A phenylalanine, set in a helix beside a lysine, is the landmark of this site on the HTH-type transcriptional regulator Xre from Bacillales. The binder is a nanobody of 113 residues.

Target sequence: MYGNRLSSLRKKKGLSQQELTNLLKLNRSTYSRYETEATEPDYDTLLKLAKFHDVSVDYLLGNTESTTVNVAGQEIELNKTELKVFNEIKKHPIMFHDLQSDPEKKIKELISMWEYTKKIRDEYEKELDPDDDGMEPLPDKE

Starting nanobody: QVQLQESGGGLVQPGGSLRLSCAASGTILSLRFLGWYRQAPGKERELVASITRNDFANYAESVEGRFTISRDNVKNTLYLQMNSLKPEDTAMYYCRDFDYNSWGQGTQVTVSS

The predicted pose of the binder on its target:
């Protein structure tokens, strides 16, 4: 469980195990065993990994599906699905910045547009566009 | 579209200092996981510094104590302050936005005796 989470978080940043362990002063072969769950990290190592990945220790250990994010000094807890949505929105900084200026109004506009595009998509019954190239959100697909 | 532009490289003597800058458009750097990489001729690229969204900085052992990563939210710019430069620091330096997997064009740092 936690090994898959460690691997997923590292790959999301596009880091090799060597790059991550060099940066965090961890032994690479031991870290590889954390990802396969052959060896458990100690508390100090867990804390370092959680801090680096900006997630809770509870999330890393599988005690919760939610993670926290820091927004303006406030820790906000998000479940796995909510976090995925939040991270995807952040990939679109022009839209994200625009939303911040009048969030209530602009979210309503986005909802209307989303409903419209969903209506069009449903009418055409499009097959999946499967560019789920390991970095995209659509599957558990990266 | 995210665009990253490095600057501040140059020729410097051993023991000298340089400050690299990475200016961004199309993204808000204060919300990003960011890093600096370097690649010396004939070597693989190396991640030398990173900074999380909460300003938690990490450094490769080869540069710790000499390099400092930081960012300026007003200027939307990532920095790498490099002090006590050594000839082995000679490389092309790149900034990277990990969330977008975006890279700059690079800036050359040359430390020659």
């Amino acid at each position: 469980m936690y090994g898959n989470r460690l691997s997923s978080l590292r790959k999301k940043k596009g880091l090799s195990q060597q790059e991550l362990t060099n940066l965090l002063k961890l032994n690479r072969s031991t870290y590889s065993r954390y990802e396969t769950e052959a060896t458990e990290p100690d508390y100090d190592t867990l804390l370092k990994l959680a801090k680096f990945h900006d997630v809770s220790v509870d999330y890393l250990l599988g005690n919760t599906e939610s993670t926290t994010v820091n927004v303006a000094g406030q820790e906000i807890e998000l479940n796995k699905t909510e976090l995925k949505v939040f991270n995807e929105i952040k990939k679109h900084p022009i839209m994200f910045h625009d939303l911040q200026s009048d969030p209530e109004k602009k979210i309503k506009e986005l909802i209307s547009m989303w409903e419209y595009t969903k209506k069009i998509r449903d009418e055409y019954e499009k097959e999946l566009d499967p560019d789920d190239d390991g970095m995209e959100p659509l599957p558990d697909k990266e | 579209q995210v665009q990253l532009q490095e600057s501040g490289g140059g020729l410097v003597q051993p023991g000298g200092s340089l400050r690299l800058s990475c200016a961004a458009s199309g993204t808000i750097l204060s919300l990003r996981f960011l890093g600096w990489y370097r690649q010396a001729p004939g070597k693989e690229r190396e991640l030398v510094a990173s900074i999380t969204r909460n300003d938690f900085a990490n450094y490769a052992e080869s540069v710790e104590g000499r390099f400092t990563i930081s960012r300026d939210n007003v200027k939307n710019t990532l920095y790498l302050q490099m002090n006590s430069l050594k000839p082995e620091d000679t490389a092309m330096y790149y900034c990277r936005d990990f969330d977008y997997n975006s890279w700059g064009q690079g800036t050359q740092v040359t430390v020659s005796s």

All structures and outcomes here are model predictions, and experiments might show something different. Numbering runs sequentially along each chain and follows no antibody scheme. Every swap is made in the binder, on the best design so far, called the incumbent.

Is the variant with N to F at position 58 predicted to be a better binder than the starting design?

Result: Yes, predicted far better. The starting design has no reliable placement on the target. The variant does, with its CDR2 residue F58 against target L23, L24, K51 and F52. A nonpolar ring probably suits these leucines, the phenylalanine and the lysine's carbon chain better than a small polar amide. This variant becomes the incumbent.

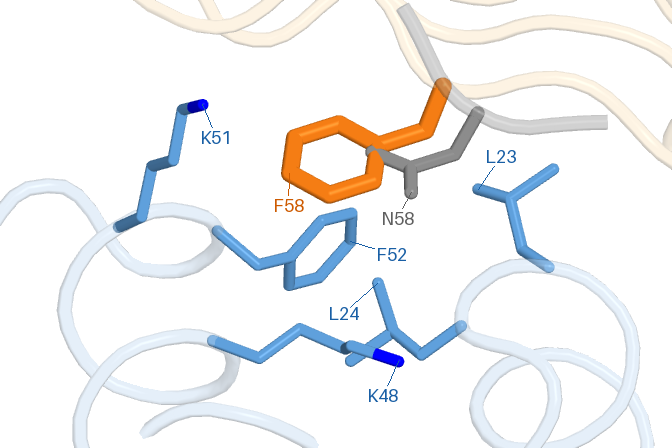
N to F at position 58, with the old side chain gray, the new one orange, and target L23, L24, K48, K51 and F52 blue. The close-ups each come from a single predicted structure, whose polar contacts are dashed; the text goes by what most predictions agree on, which may be fewer bonds.

Do S to G at position 50, R to W at position 53 and F to Y at position 58 make the binder stick better in the model?

Result: No, they make predicted binding far worse. In the incumbent, S50 grazes target L23 and F52, R53 lies near the like charge of target K90, and F58 covers the nonpolar patch. The variant cannot be placed reliably, and the blame cannot be divided among these CDR2 swaps.

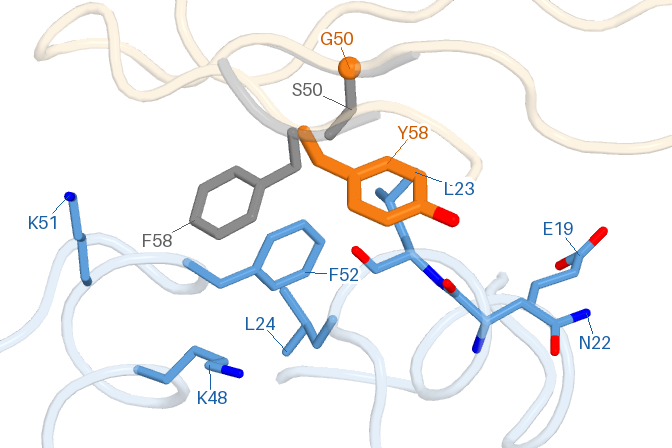
F to Y at position 58 and S to G at position 50, laid onto the incumbent's pose near target L23, L24, K51 and F52.

Are I to Y at position 28, F to I at position 58 and F to Y at position 98 expected to make this a better binder?

Result: No, a far worse one is predicted. The incumbent rests I28, in CDR1, on target P93, F96 and H97, and F98, in CDR3, on target K13 and L15. With F58 also replaced, packing residues change in all three loops and no dependable pose remains. Any of the swaps could be responsible.

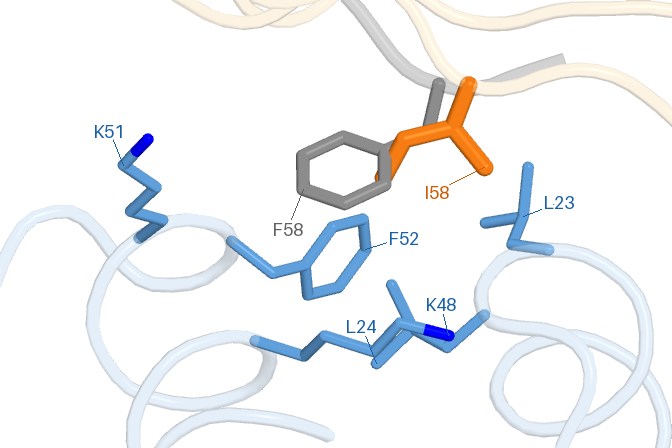
F to I at position 58, beside target L23, L24, K51 and F52.

Would ordering F to Y at position 58 with F to V at position 98 give a better predicted binder than the incumbent?

Result: No, a worse predicted binder. The pose shifts, and binder Y58 keeps target L24 and F52 but loses L23 and K51. The smaller V98 meets target K12 and K13, giving up L15. Binder F33 and L47 find new partners, while I28 leaves target H97 and L31 leaves target F96.

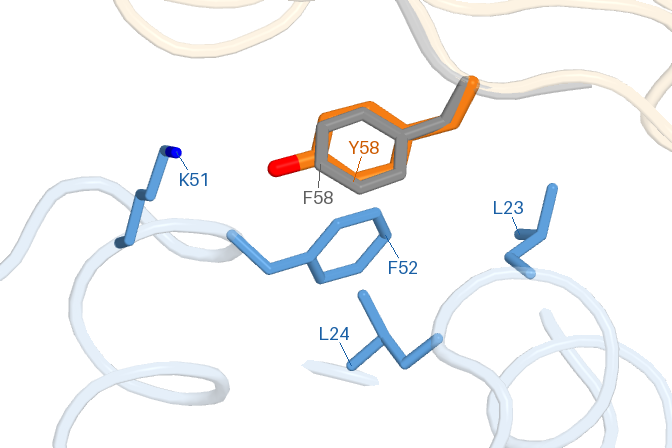
F to Y at position 58, with the old binder laid onto the new pose beside target L23, L24, K51 and F52.

Is the variant with F to Y at position 58 and F to L at position 98 predicted to be the better binder?

Result: No, predicted worse. Binder L98 preserves the contacts with target K13 and L15, but Y58 again misses target K51, and framework Y37 loses its hydrogen bond to target E19. The recurrence suggests that the added hydroxyl fits poorly at position 58, although that swap is not isolated.

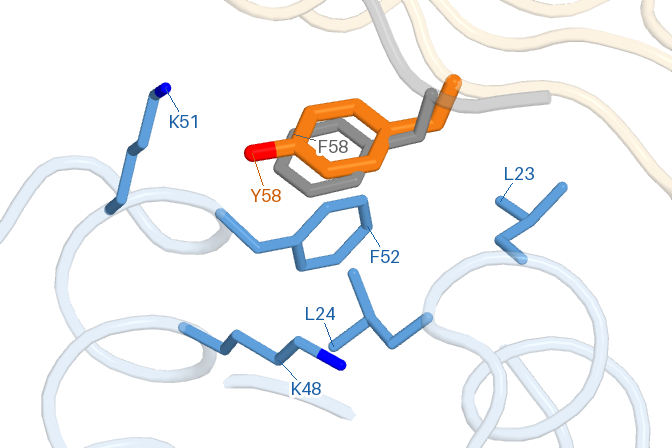
F to Y at position 58, among target L23, L24, K48, K51 and F52.

Does F to Y at position 33 make the binder stick better in the model?

Result: No, predicted binding stays roughly where it was. F33, in CDR1, lies against target K13, H53 and D54. Y33 lies against target K13 and F52 and hydrogen bonds to the latter's backbone, while binder I28 loses target H97. Gains and losses plausibly cancel, and F33 stays.

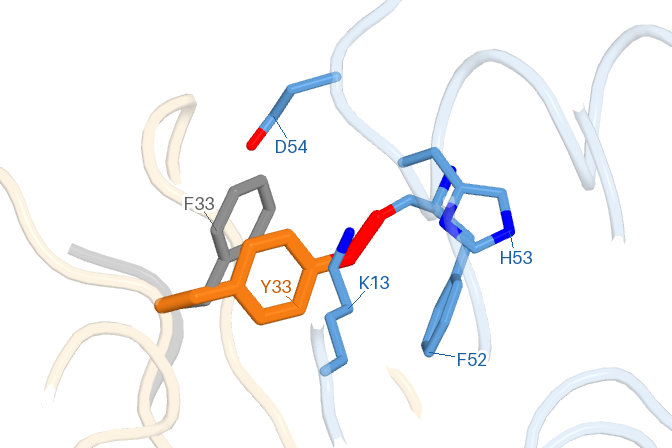
F to Y at position 33, with the old binder laid onto the new pose near target K13, F52, H53 and D54.

Are I to W at position 28, R to Y at position 53 and F to W at position 98 expected to make this a better binder?

Result: No, a far worse one is expected. The swaps remove a positive charge near target K90, but also enlarge the side chains facing target P93, F96 and H97 and target K13 and L15. Crowding is possible, though without a trustworthy pose there are no new contacts to show it.

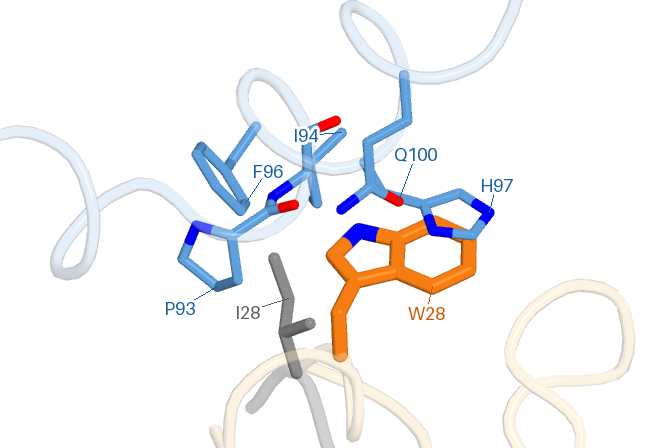
I to W at position 28, near target P93, I94, F96 and H97.

Would ordering T to W at position 52 give a better predicted binder?

Result: No, a far worse predicted binder. Binder T52, in CDR2, sits against target F52, and this swap alone leaves the complex without a reliable pose. The likely reason is that a space suited to threonine cannot take tryptophan's double ring.

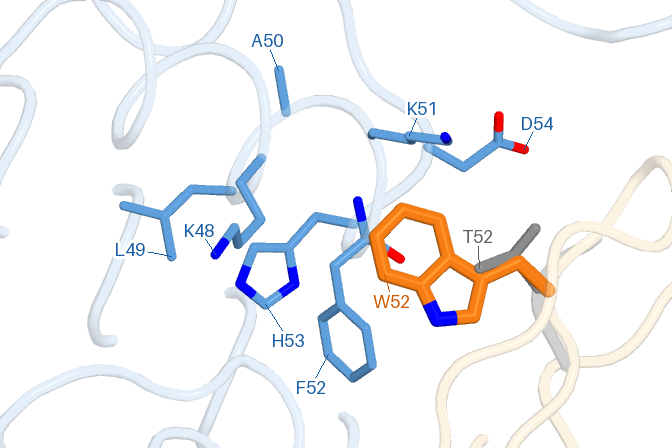
T to W at position 52, laid onto the incumbent's pose beside target K51, F52, H53 and D54.

Is the variant with I to L at position 28, R to S at position 53 and N to R at position 54 predicted to be the better binder?

Result: Yes, predicted better. Where R53 faced the like charge of target K90, S53 hydrogen bonds to target D54. Binder N54 hydrogen bonded to target D54 and N70; the longer, positive R54 forms salt bridges with target D54 and E75 and a hydrogen bond to the backbone of target T68. L28 only brushes target P93 and F96, while binder L31 gains target N70 and V71. Better charge matching is a reasonable explanation, but no swap is isolated. All three pass into the new incumbent.

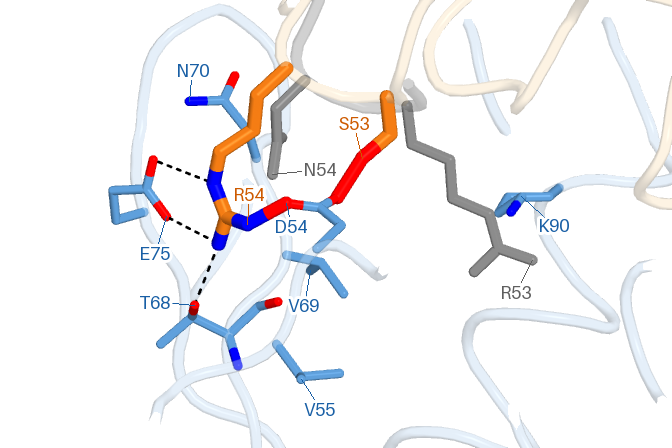
N to R at position 54 and R to S at position 53, with target D54, T68, N70, E75 and K90.

Does F to Y at position 56 make the binder stick better in the model?

Result: No, predicted binding is about the same. Either ring at this CDR2 position leans on target K51, and the hydroxyl adds no contact. Binder Y37 loses its hydrogen bond to target E19, and L47 its packing there, at no evident cost. F56 stays.

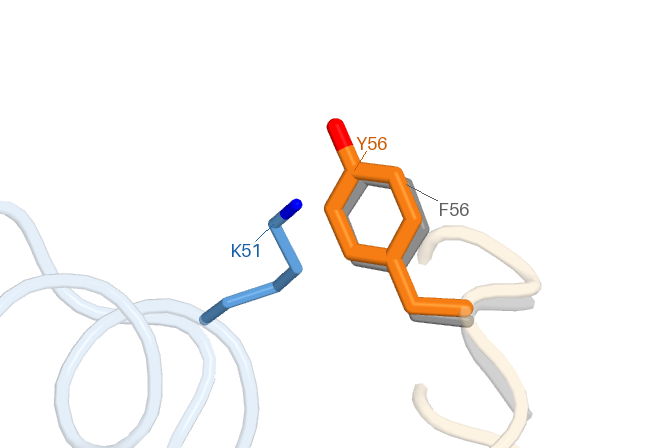
F to Y at position 56, next to target K51.

Are L to I at position 31 and Y to S at position 100 expected to make this a better binder?

Result: Yes, the prediction is that they do. In CDR1, L31 touched target N70, V71 and F96, whereas I31 touches V71, F86 and K90. In CDR3, S100 keeps the tyrosine's contact with target K91. Binder G26 and R32 gain hydrogen bonds to the backbones of target I94 and H92 respectively, and L28 reaches target L99, though framework packing on target E19 is lost. CDR1 seems to settle more closely, through either swap or both. Both are carried forward.

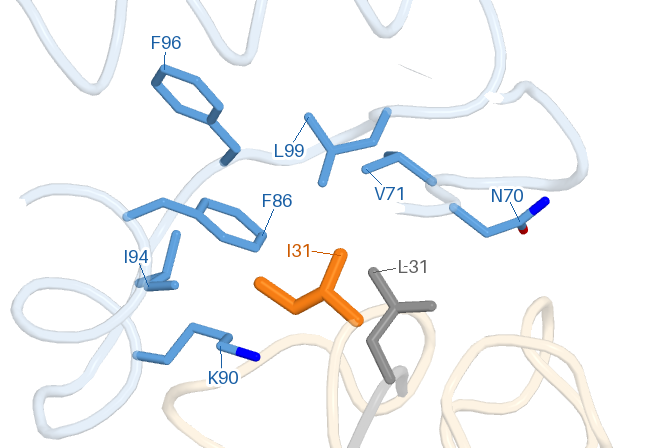
L to I at position 31, with target N70, V71, F86, K90 and F96.

Would ordering G to T at position 26, R to G at position 54 and F to W at position 58 give a better predicted binder?

Result: No, a far worse predicted binder. G54 cannot make the salt bridges to target D54 and E75, W58 may overfill the nonpolar patch, and T26 may disturb the backbone bond to target I94. No credible pose emerges to separate these possibilities.

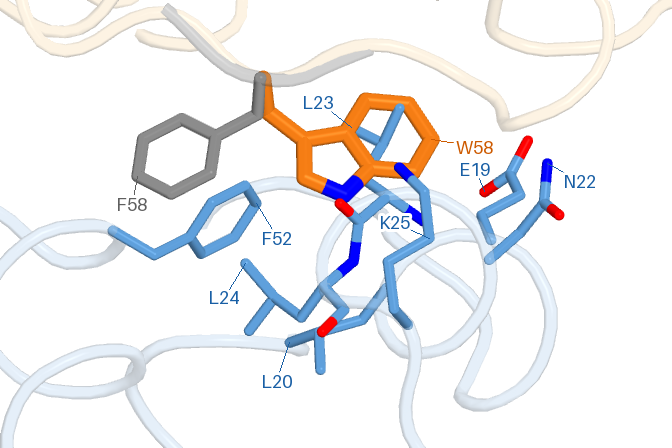
F to W at position 58, laid onto the incumbent's pose near target L23, L24, K25 and F52.

Is the variant with R to S at position 96 predicted to be the better binder?

Result: No, predicted far worse. R96, in CDR3, hydrogen bonds to the backbone of target K13. Serine, presumably too short, makes no lasting contact. Binder I31 and F33 gain some packing, but G26 loses its bond to target I94 and L28 leaves target F96 and L99. The arginine may therefore help position the wider interface.

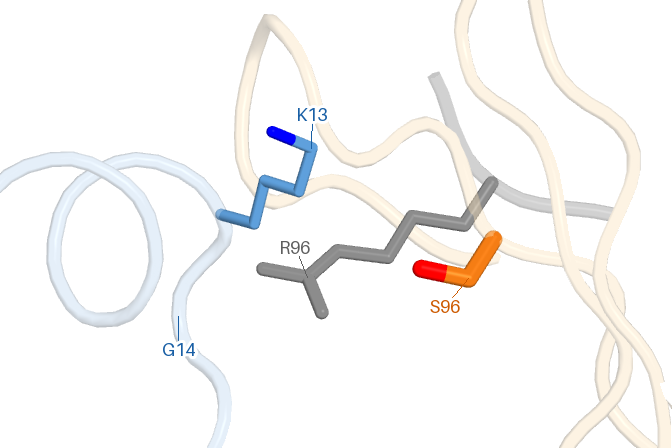
R to S at position 96, beside target K13 and G14.

Do G to D at position 26 and D to P at position 99 make the binder stick better in the model?

Result: No, they make predicted binding far worse. G26 paired its backbone with that of target I94, and D99, in CDR3, formed a salt bridge with target K90. Neither replacement holds a contact. The pose moves, parting L28 from target F96 and L99, and I31 from target V71. Both swaps restrict the backbone and change the charge, so either could contribute.

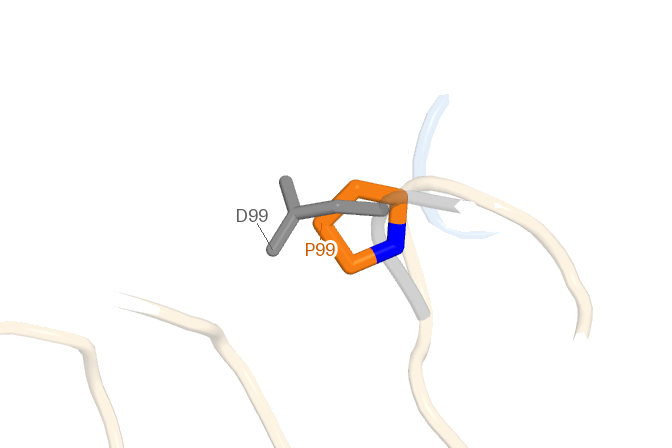
D to P at position 99, with the old binder laid onto the new pose and no target residue close enough to draw.

Are S to N at position 53 and F to L at position 58 expected to make this a better binder?

Result: No, a far worse one is predicted. In the incumbent, S53 hydrogen bonds to target D54 and F58 spans target L23, L24, K51 and F52. Asparagine may be too large for the first role, or leucine too small for the second. The variant's placement is too uncertain to tell.

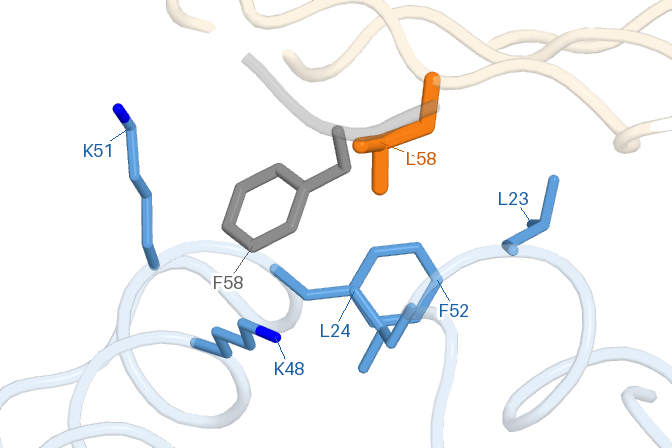
F to L at position 58, facing target L23, L24, K51 and F52.

Would ordering L to F at position 28 give a better predicted binder?

Result: No, a worse predicted binder. L28 nestles against target F96 and L99, whereas F28 only skims target H97. Hydrogen bonds from binder G26, R32 and R54 to the backbones of target I94, H92 and D54 also disappear. The rigid ring apparently cannot sit where leucine does.

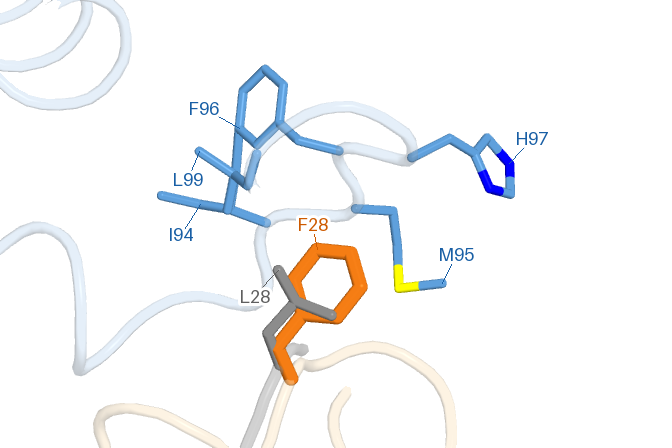
L to F at position 28, near target I94, F96, H97 and L99.

The best design overall carries I to L at position 28, L to I at position 31, R to S at position 53, N to R at position 54, N to F at position 58 and Y to S at position 100. It is predicted to bind far better than the start, with moderate confidence in its modelled interface.

Final sequence: QVQLQESGGGLVQPGGSLRLSCAASGTLLSIRFLGWYRQAPGKERELVASITSRDFAFYAESVEGRFTISRDNVKNTLYLQMNSLKPEDTAMYYCRDFDSNSWGQGTQVTVSS

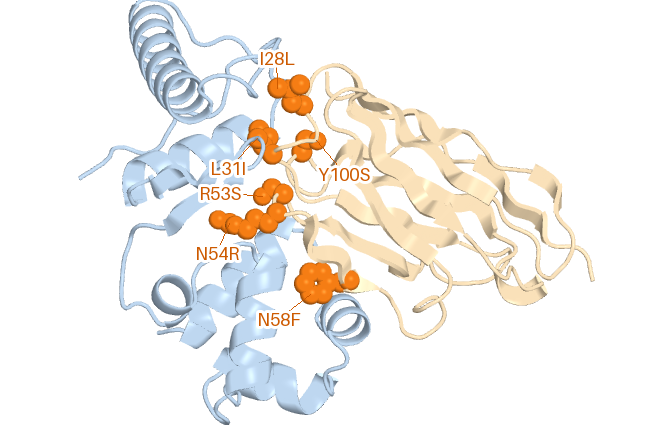
The whole final complex, with the target pale blue, the binder pale orange and the side chains that differ from the start as orange spheres.

The predictions favor, most clearly, phenylalanine at binder position 58, over target L23, L24, K51 and F52. Nearby they favor a compact T52 and, as part of a joint change, a small polar S53 and a positive R54 facing the target's acidic D54 and E75. In CDR1 the favored arrangement has aliphatic side chains at positions 28 and 31, with G26 and R32 bonding to the target's backbone. In CDR3 the long R96 matters in its own right, while the evidence for F98 on target K13 and L15, and for D99 opposite target K90, comes only from combined swaps.

Tyrosine at position 33 or 56 is tolerated without predicted gain. The predictions argue directly against tryptophan at 52, serine at 96 and phenylalanine at 28. Every variant that replaces F58 also fares worse, though always in company with other swaps, so that ring is best left in place.